User: How does this minibinder sit on its target, a bacterial glycosyltransferase?

Target: MNAPKPTFSIVTATYNAAQVLPQLIASLQAQTDQDFEWIVADGASTDDTLALIEAAMGTIGRGITVDSRPDFGIYDALNRGVKLASGEYYLVMGADDVLAPDAVENYRNACAESGADFVTAHSEASAATNNRFRNPKYEWLYGPFAHVYGHAVSLAIKRSLHQRFGFYSRLFPIAADQMFILQAIHVGARVEKKSFIAGRFESKDGASGQNILGTLLEGFHVQLRFGHTLWLQTLILLLRIFKNRKRVEFTKP

Starting binder: GLEAAIKIIEEFFPKFFKTSNEWKPKIDAKTKLVDEAKARLAKAKGDEDQEKKYDDVEDALAAQIKTYDAELAINLAHFMDMLDKLEEEAKQ

Backbone model:
């Protein structure tokens, strides 16, 4: 293949993330392949978040772009970041995530080899489990996660998909990634699965971990939008609520 | 027993589906229109005023979805309460 490897952007939404951001910064500094840009969409942080990013200038990739302003949730911030990105592909990294040292190298190689719309790789958590249900025939049960290992850390996304579908939806503060992934796949976007471990995704302190009922309901709505039946999706919803009943708050969907 | 569980199911599903059938068609129709409009804007290059207009429409629709979710949550909470009562009765 004579073409150069595709350009790559890492996009991170931050808000008062000073406590967790140093681990992400260190992991970006440690990449064996530094041919990427880091785009930070900051929600007008009032802690040391912006100072930490400033101190990292010149030490990460081809450079850091920061856009700091009040925002209306993580997907509002991610949309700002994606609009600023110039990479052919981009990867979302949460402020509390950690990227493996060879992840950018592995992603860029996989993107070049496949030309796929999505390249998905493992997080440490997904690699530690049996992934036999990561198959399109189980979309009725797992939605987009039948196709990909995750969104943040686990999914390199061809940026031109946003020209076709628009940016992340504001309808679902938690599940906009699920909606976007399924929308693209249902009109023929191609997924390339890779076996490498791209890093650590922090799930317990994220939006989905803090609002279990909202997470389950948004996934339910997304499944209904993509043609899965109401009766079966209601049964799945009930089983998931029962499984998580100690953590569910019914007054805060 | 089995008869009590069937009764709980027969009470829950009609209520849950009634709520869904009242809300879902209206939400889906508006969502489709907004999605199509935003895709055209993304293809044509961003226009901040037009994007904000559809962001405002999406925010209003998201608020309607929250109302719908609150109604669903009432039904879900009631169902879990009935299951807890059935489980406690079975222990006696």
């Amino acid at each position: 293949m004579n073409a150069p490897k595709p350009t790559f952007s890492i996009v991170t939404a931050t808000y008062n993330a000073a406590q967790v951001l140093p681990q992400l910064i260190a992991s970006l500094q440690a990449q064996t392949d530094q041919d990427f840009e880091w785009i930070v969409a900051d929600g007008a942080s009032t802690d040391d978040t912006l100072a930490l990013i400033e101190a990292a200038m010149g030490t990460i990739g081809r450079g850091i772009t920061v856009d700091s302003r009040p925002d209306f949730g993580i997907y509002d911030a991610l949309n700002r970041g994606v609009k600023l990105a110039s990479g052919e592909y981009y990867l979302v990294m949460g402020a509390d995530d950690v990227l493996a040292p060879d992840a950018v190298e592995n992603y860029r190689n996989a993107c070049a080899e496949s030309g796929a719309d999505f390249v998905t790789a493992h997080s440490e958590a997904s690699a530690a489990t049996n992934n036999r249900f990561r198959n399109p025939k189980y979309e009725w049960l797992y939605g987009p996660f039948a196709h990909v290992y995750g969104h943040a850390v686990s999914l390199a996304i061809k940026r031109s998909l946003h020209q076709r579908f628009g940016f992340y939806s504001r309808l679902f503060p938690i599940a906009a990634d699920q909606m976007f992934i399924l929308q693209a796949i249902h009109v023929g976007a191609r997924v390339e699965k890779k076996s490498f471990i791209a890093g650590r995704f922090e799930s317990k302190d994220g939006a989905s971990g803090q609002n279990i009922l909202g997470t389950l309901l948004e996934g339910f709505h997304v499944q209904l939008r993509f043609g899965h039946t109401l009766w079966l999706q209601t049964l799945i919803l009930l089983l998931r609520i029962f499984k998580n009943r100690k953590r569910v708050e019914f007054t805060k969907p | 027993g089995l008869e009590a569980a069937i009764k709980i199911i027969e009470e829950f599903f009609p209520k849950f589906f009634k709520t869904s059938n009242e809300w879902k068609p209206k939400i889906d129709a508006k969502t489709k229109l907004v999605d199509e409009a935003k895709a055209r804007l993304a293809k044509a290059k961003g226009d901040e005023d037009q994007e904000k207009k559809y962001d405002d429409v999406e925010d209003a629709l998201a608020a309607q979805i929250k109302t719908y979710d609150a109604e669903l949550a009432i039904n879900l909470a009631h169902f879990m309460d009935m299951l807890d009562k059935l489980e406690e009765e079975a222990k006696q």

Advisor: It docks with two helices. On the first, Phe12, Phe13, Phe16 and Phe17 cover a largely hydrophobic helical surface around the target's Thr234 and Leu238. The second runs from the target's Arg170–Leu171 loop, past His221, to Ile241, Phe242 and Phe250. Residues numbered in the hundreds are always the target's; substitutions are always the binder's.

Nothing here is measured in a lab: structures and outcomes alike are computed predictions.

User: Taking that as the parent, how do you rate glutamate in place of Asp55 with asparagine in place of Glu58?

Advisor: Very harmful to predicted binding. In the parent, both second-helix residues touch Arg170, and Glu58 hydrogen-bonds to Ser169 and the Arg170 backbone. The new design has no reliable pose. Shorter, uncharged asparagine may fail to reach the loop, though either substitution could be responsible.

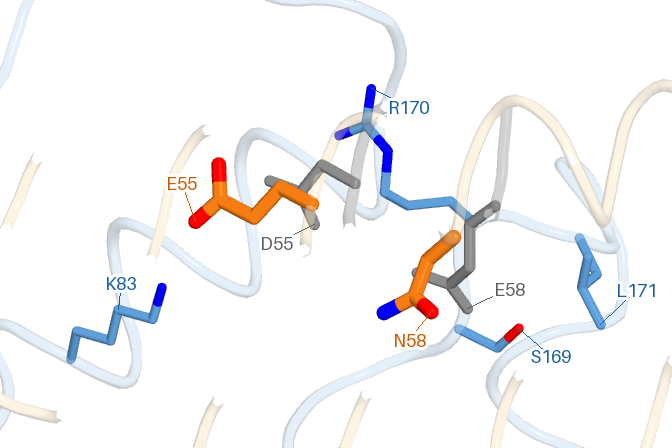
Glu55 and Asn58 overlaid on the parent's pose near Ser169, Arg170 and Leu171, with old side chains gray, new ones orange and target residues blue. Here and below, any dashes link polar atoms that lie close in one sampled model; a bond that most other predictions lack is treated as absent in the text.

User: Does lysine in place of Ile65, with tryptophan in place of Ala70, strengthen the hold?

Advisor: No, predicted binding gets much weaker. Midway along the second helix, Ile65 lies against Leu171 and Phe172, while Ala70 only grazes Pro253. No dependable pose emerges, but a charge on that hydrophobic patch or the bulk of tryptophan could be the cause.

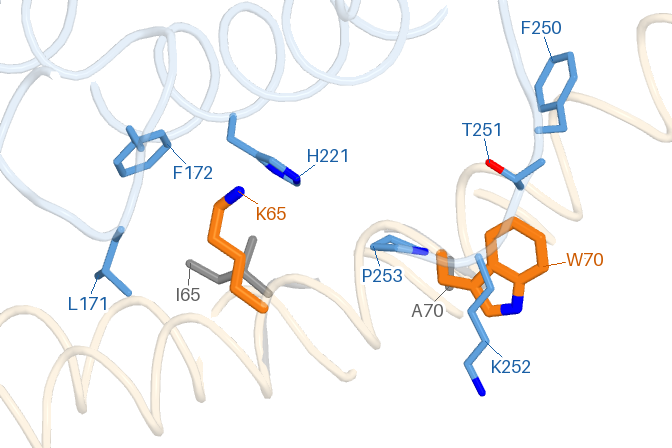
Lysine at 65 and tryptophan at 70, with Leu171, Phe172, His221 and Pro253.

User: Would a design with alanine in place of Phe13 and arginine in place of Lys43 be preferred over the parent?

Advisor: No, the parent is predicted to bind better. Phe13 covers Thr234 and Leu238; alanine touches Trp231 instead, and the three neighboring phenylalanines each lose a contact. Arg43 turns a glancing contact with Gln163 into a backbone hydrogen bond, which apparently cannot offset the disturbed aromatic cluster.

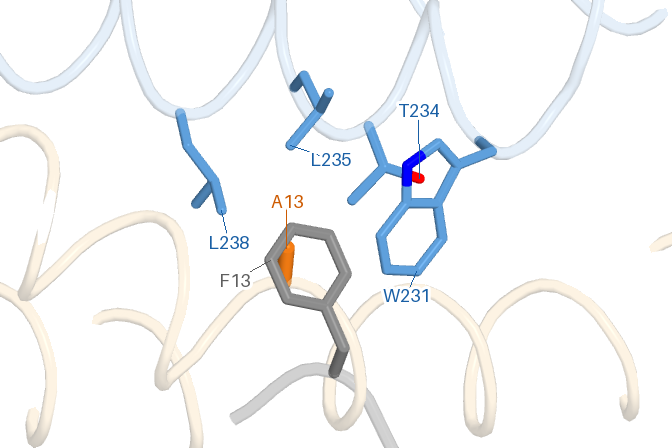
Alanine replacing Phe13, near Trp231, Thr234 and Leu238.

User: Is leucine in place of Asn21, with lysine in place of Asp55, an upgrade or a downgrade?

Advisor: A large predicted downgrade. Asn21 skims Leu230, and leucine finds no lasting contact. Lys55 still touches Arg170, but now positive faces positive, so repulsion is plausible. The first helix also lets go of Leu224 and Leu171.

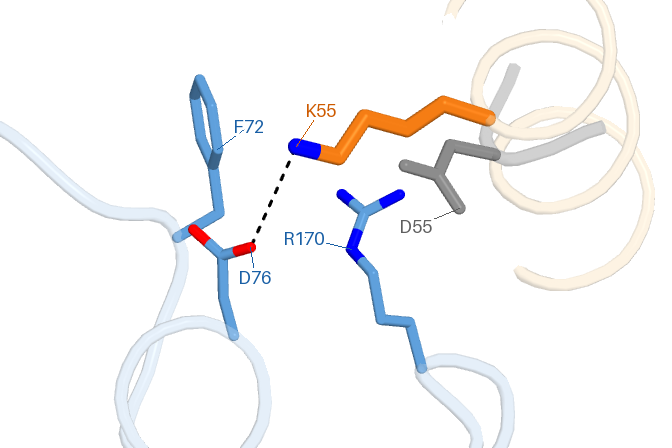
Lysine replacing Asp55, with the target's Arg170, Phe72 and Asp76.

User: Is a design with leucine in place of Asp55 and lysine in place of Ala70 a stronger binder?

Advisor: No, it is predicted to be about equivalent, so the parent stays. Leu55 withdraws to a faint contact with Arg170, and Lys70 grazes Pro253 as alanine does. Other contacts come and go. Position 55 evidently can do without its negative charge.

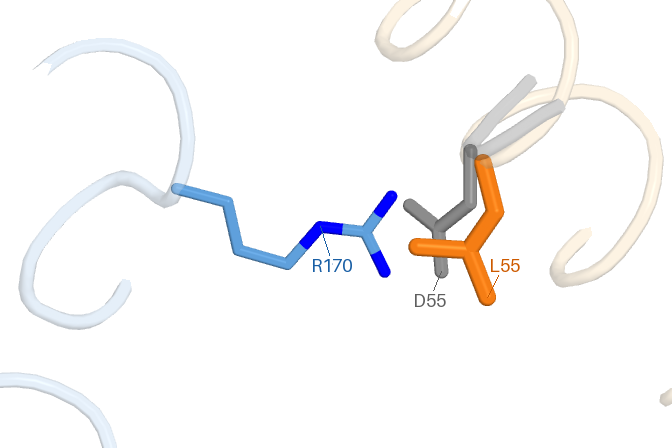
Leucine replacing Asp55 beside Arg170, with the old binder overlaid on the new pose.

User: Do leucine in place of Ile27 and glycine in place of Ala42 leave binding intact?

Advisor: No, they impair predicted binding. Neither residue at 27 keeps a target contact, and glycine forfeits alanine's light touch on His162, Gln163 and Gly166. Such small contact changes explain little; glycine's flexibility may loosen the first helix.

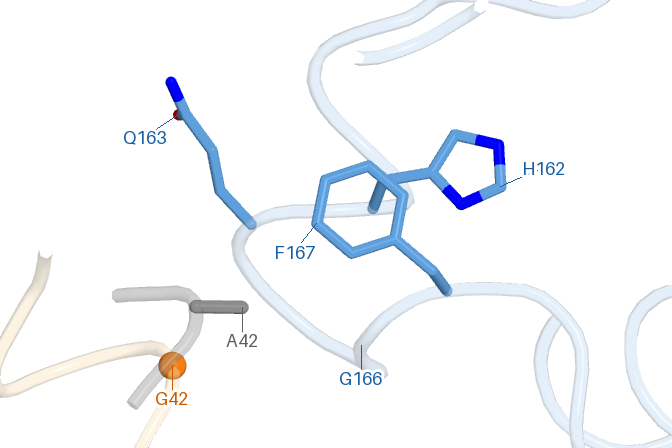
Glycine replacing Ala42, near His162, Gln163 and Gly166.

User: How do you rate serine in place of Asp69 with phenylalanine in place of Met80?

Advisor: Beneficial to predicted binding, and this design becomes the parent. Ser69 keeps aspartate's hydrogen bond to His221 but leaves Leu217, which the binder's Leu72 picks up. Phe80 retains methionine's contacts with Ile241, Phe242 and Phe250 and adds Leu238. The ring may fill this hydrophobic patch better, and serine removes a charge beside a leucine, but their contributions cannot be separated.

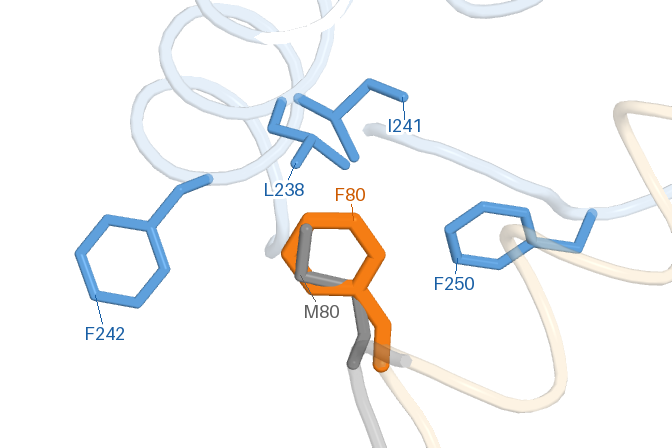
Phenylalanine replacing Met80, among Leu238, Ile241, Phe242 and Phe250.

User: Does alanine in place of Phe12, with isoleucine in place of Phe17, strengthen the hold?

Advisor: No, predicted binding weakens. Ala12 gives up the ring's contacts with Thr234 and Leu238. Ile17 keeps Leu230 and Thr234 but loses Trp231. Although Phe13 gains Leu235, the smaller side chains probably cover this surface less well.

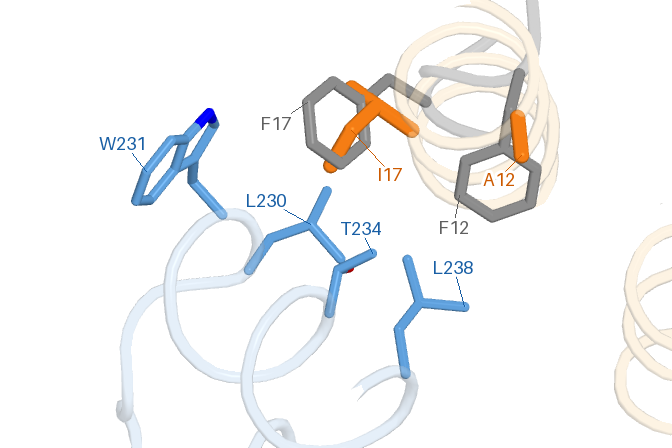
Alanine at 12 and isoleucine at 17, facing Leu230, Trp231, Thr234 and Leu238.

User: Would alanine in place of Ser20 and valine in place of Ala73 be preferred?

Advisor: No, the parent is predicted to bind far better. Position 20 moves from Leu230 to Trp231, and position 73 from Pro253 to Leu213 and Leu217. The whole pose shifts, pulling Phe13 off Thr234 and Leu238, and Phe16 off Phe220. Branched valine may be too bulky here, though it is not tested alone.

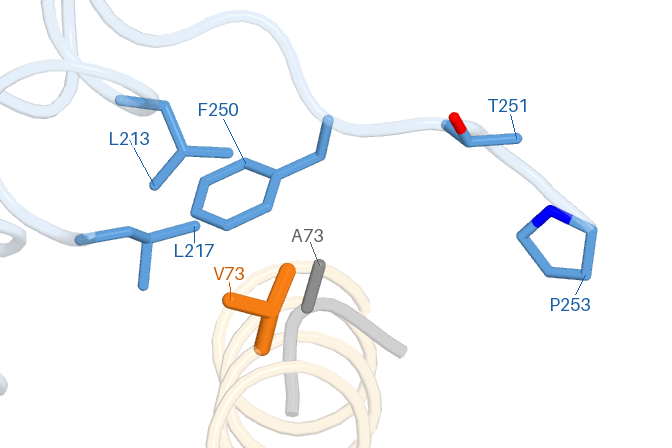
Valine replacing Ala73, with Leu213, Leu217 and Pro253.

User: Is serine in place of Thr31, with isoleucine in place of Ala42, an upgrade or a downgrade?

Advisor: A predicted upgrade, making this the new parent. In the previous parent, Thr31 rests against Arg225 and hydrogen-bonds to it; serine keeps the bond. Ala42 has no stable contact there, whereas isoleucine reaches Phe165, plausibly adding a hydrophobic foothold for the first helix. Asp55 also gains a salt bridge and backbone hydrogen bond with Arg170. Neither substitution can take sole credit.

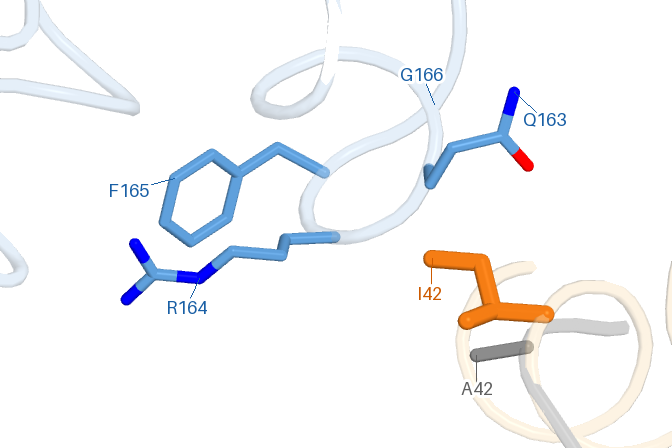
Isoleucine replacing Ala42, near Gln163, Arg164 and Phe165.

User: Is a design with lysine in place of Asp55 and tyrosine in place of Phe80 a stronger binder?

Advisor: No, it is predicted to be far weaker. Lys55 hardly reaches Arg170, and the salt bridges from both 55 and Glu58 disappear. Tyr80 keeps only Ile241, losing Leu238, Phe242 and Phe250. Charge repulsion and a hydroxyl in hydrophobic surroundings could both contribute.

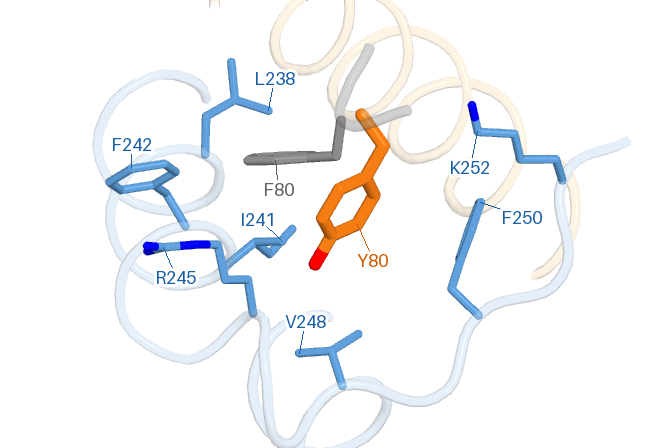
Tyrosine replacing Phe80, with Leu238, Ile241, Phe242 and Phe250.

User: Do tyrosine in place of Trp23 and histidine in place of Asp55 leave binding intact?

Advisor: Yes, predicted binding is essentially untouched, and the parent stays. Neither ring at 23 engages the target steadily. His55 leans on Arg170 without aspartate's polar bonds, while Glu58 trades its salt bridge for a hydrogen bond to that arginine's backbone. As with leucine, a largely uncharged residue seems acceptable at 55.

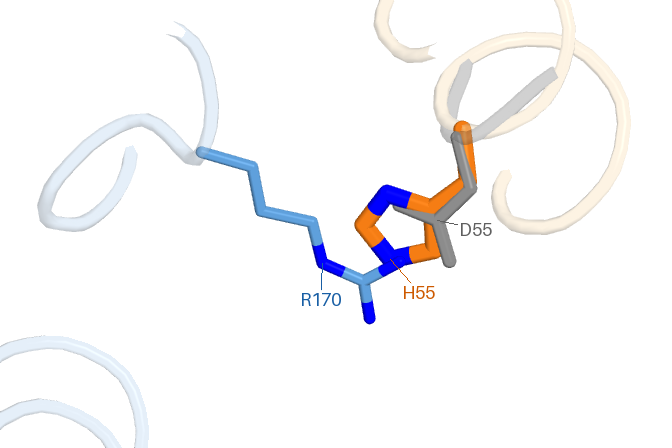
Histidine replacing Asp55, beside Arg170.

User: How do you rate leucine in place of Ala5 with tyrosine in place of Phe16?

Advisor: Most likely neutral for predicted binding, so neither is kept. Position 5 stays out of the interface. Tyr16 loses phenylalanine's contact with Phe220 but still covers Thr234 and now hydrogen-bonds to it, perhaps an even exchange.

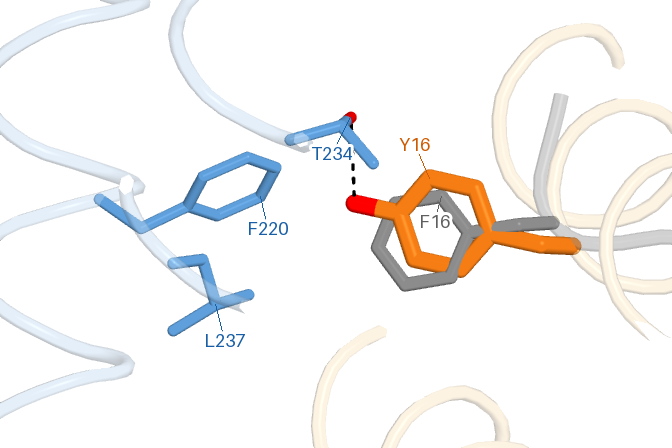
Tyrosine replacing Phe16, near Phe220, Thr234 and Leu237.

User: Does histidine in place of Phe79, with tyrosine in place of Phe80, strengthen the hold?

Advisor: No, predicted binding gets much weaker. Both phenylalanines meet Leu238, with Phe80 also covering Ile241, Phe242 and Phe250. The new design has no convincing pose, so it is only an inference that this patch dislikes more polar rings.

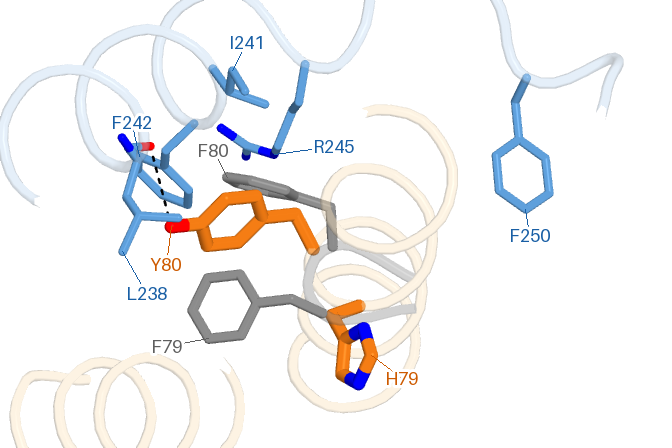
Histidine at 79 and tyrosine at 80, with Leu238, Ile241, Phe242 and Phe250.

User: Which design is best overall?

Advisor: The one carrying Ser31, Ile42, Ser69 and Phe80. It is predicted to bind far better than the start, with a confidently modelled interface.

Final binder: GLEAAIKIIEEFFPKFFKTSNEWKPKIDAKSKLVDEAKARLIKAKGDEDQEKKYDDVEDALAAQIKTYSAELAINLAHFFDMLDKLEEEAKQ

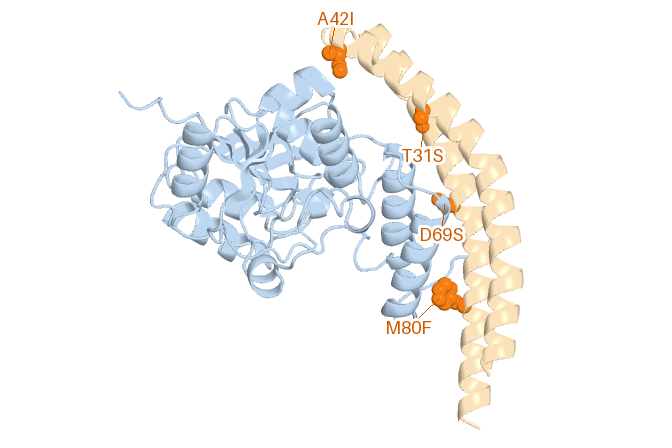
The whole final complex, with the target pale blue, the binder pale orange and the substituted side chains as orange spheres.

User: What does this target want from a binder?

Advisor: The predictions favor broad hydrophobic coverage supported by polar contacts, though paired substitutions leave individual roles uncertain. Aromatic rings at binder positions 12, 13, 16 and 17 cover the surface around Thr234 and Leu238, with tyrosine tolerated at 16. Phenylalanines at 79 and 80 suit the patch from Leu238 to Phe250, and isoleucines at 42 and 65 meet Phe165 and Phe172.

Around Arg170, they favor keeping glutamate at 58, while 55 accepts aspartate, leucine or histidine. Serines at 31 and 69 suffice for hydrogen bonds to Arg225 and His221.

They argue most consistently against lysine at 55, tyrosine at 80 and shrinking the first helix's phenylalanines. Glycine at 42, asparagine at 58, lysine at 65, tryptophan at 70, valine at 73 and histidine at 79 also warrant caution, each appearing in a design predicted to bind worse.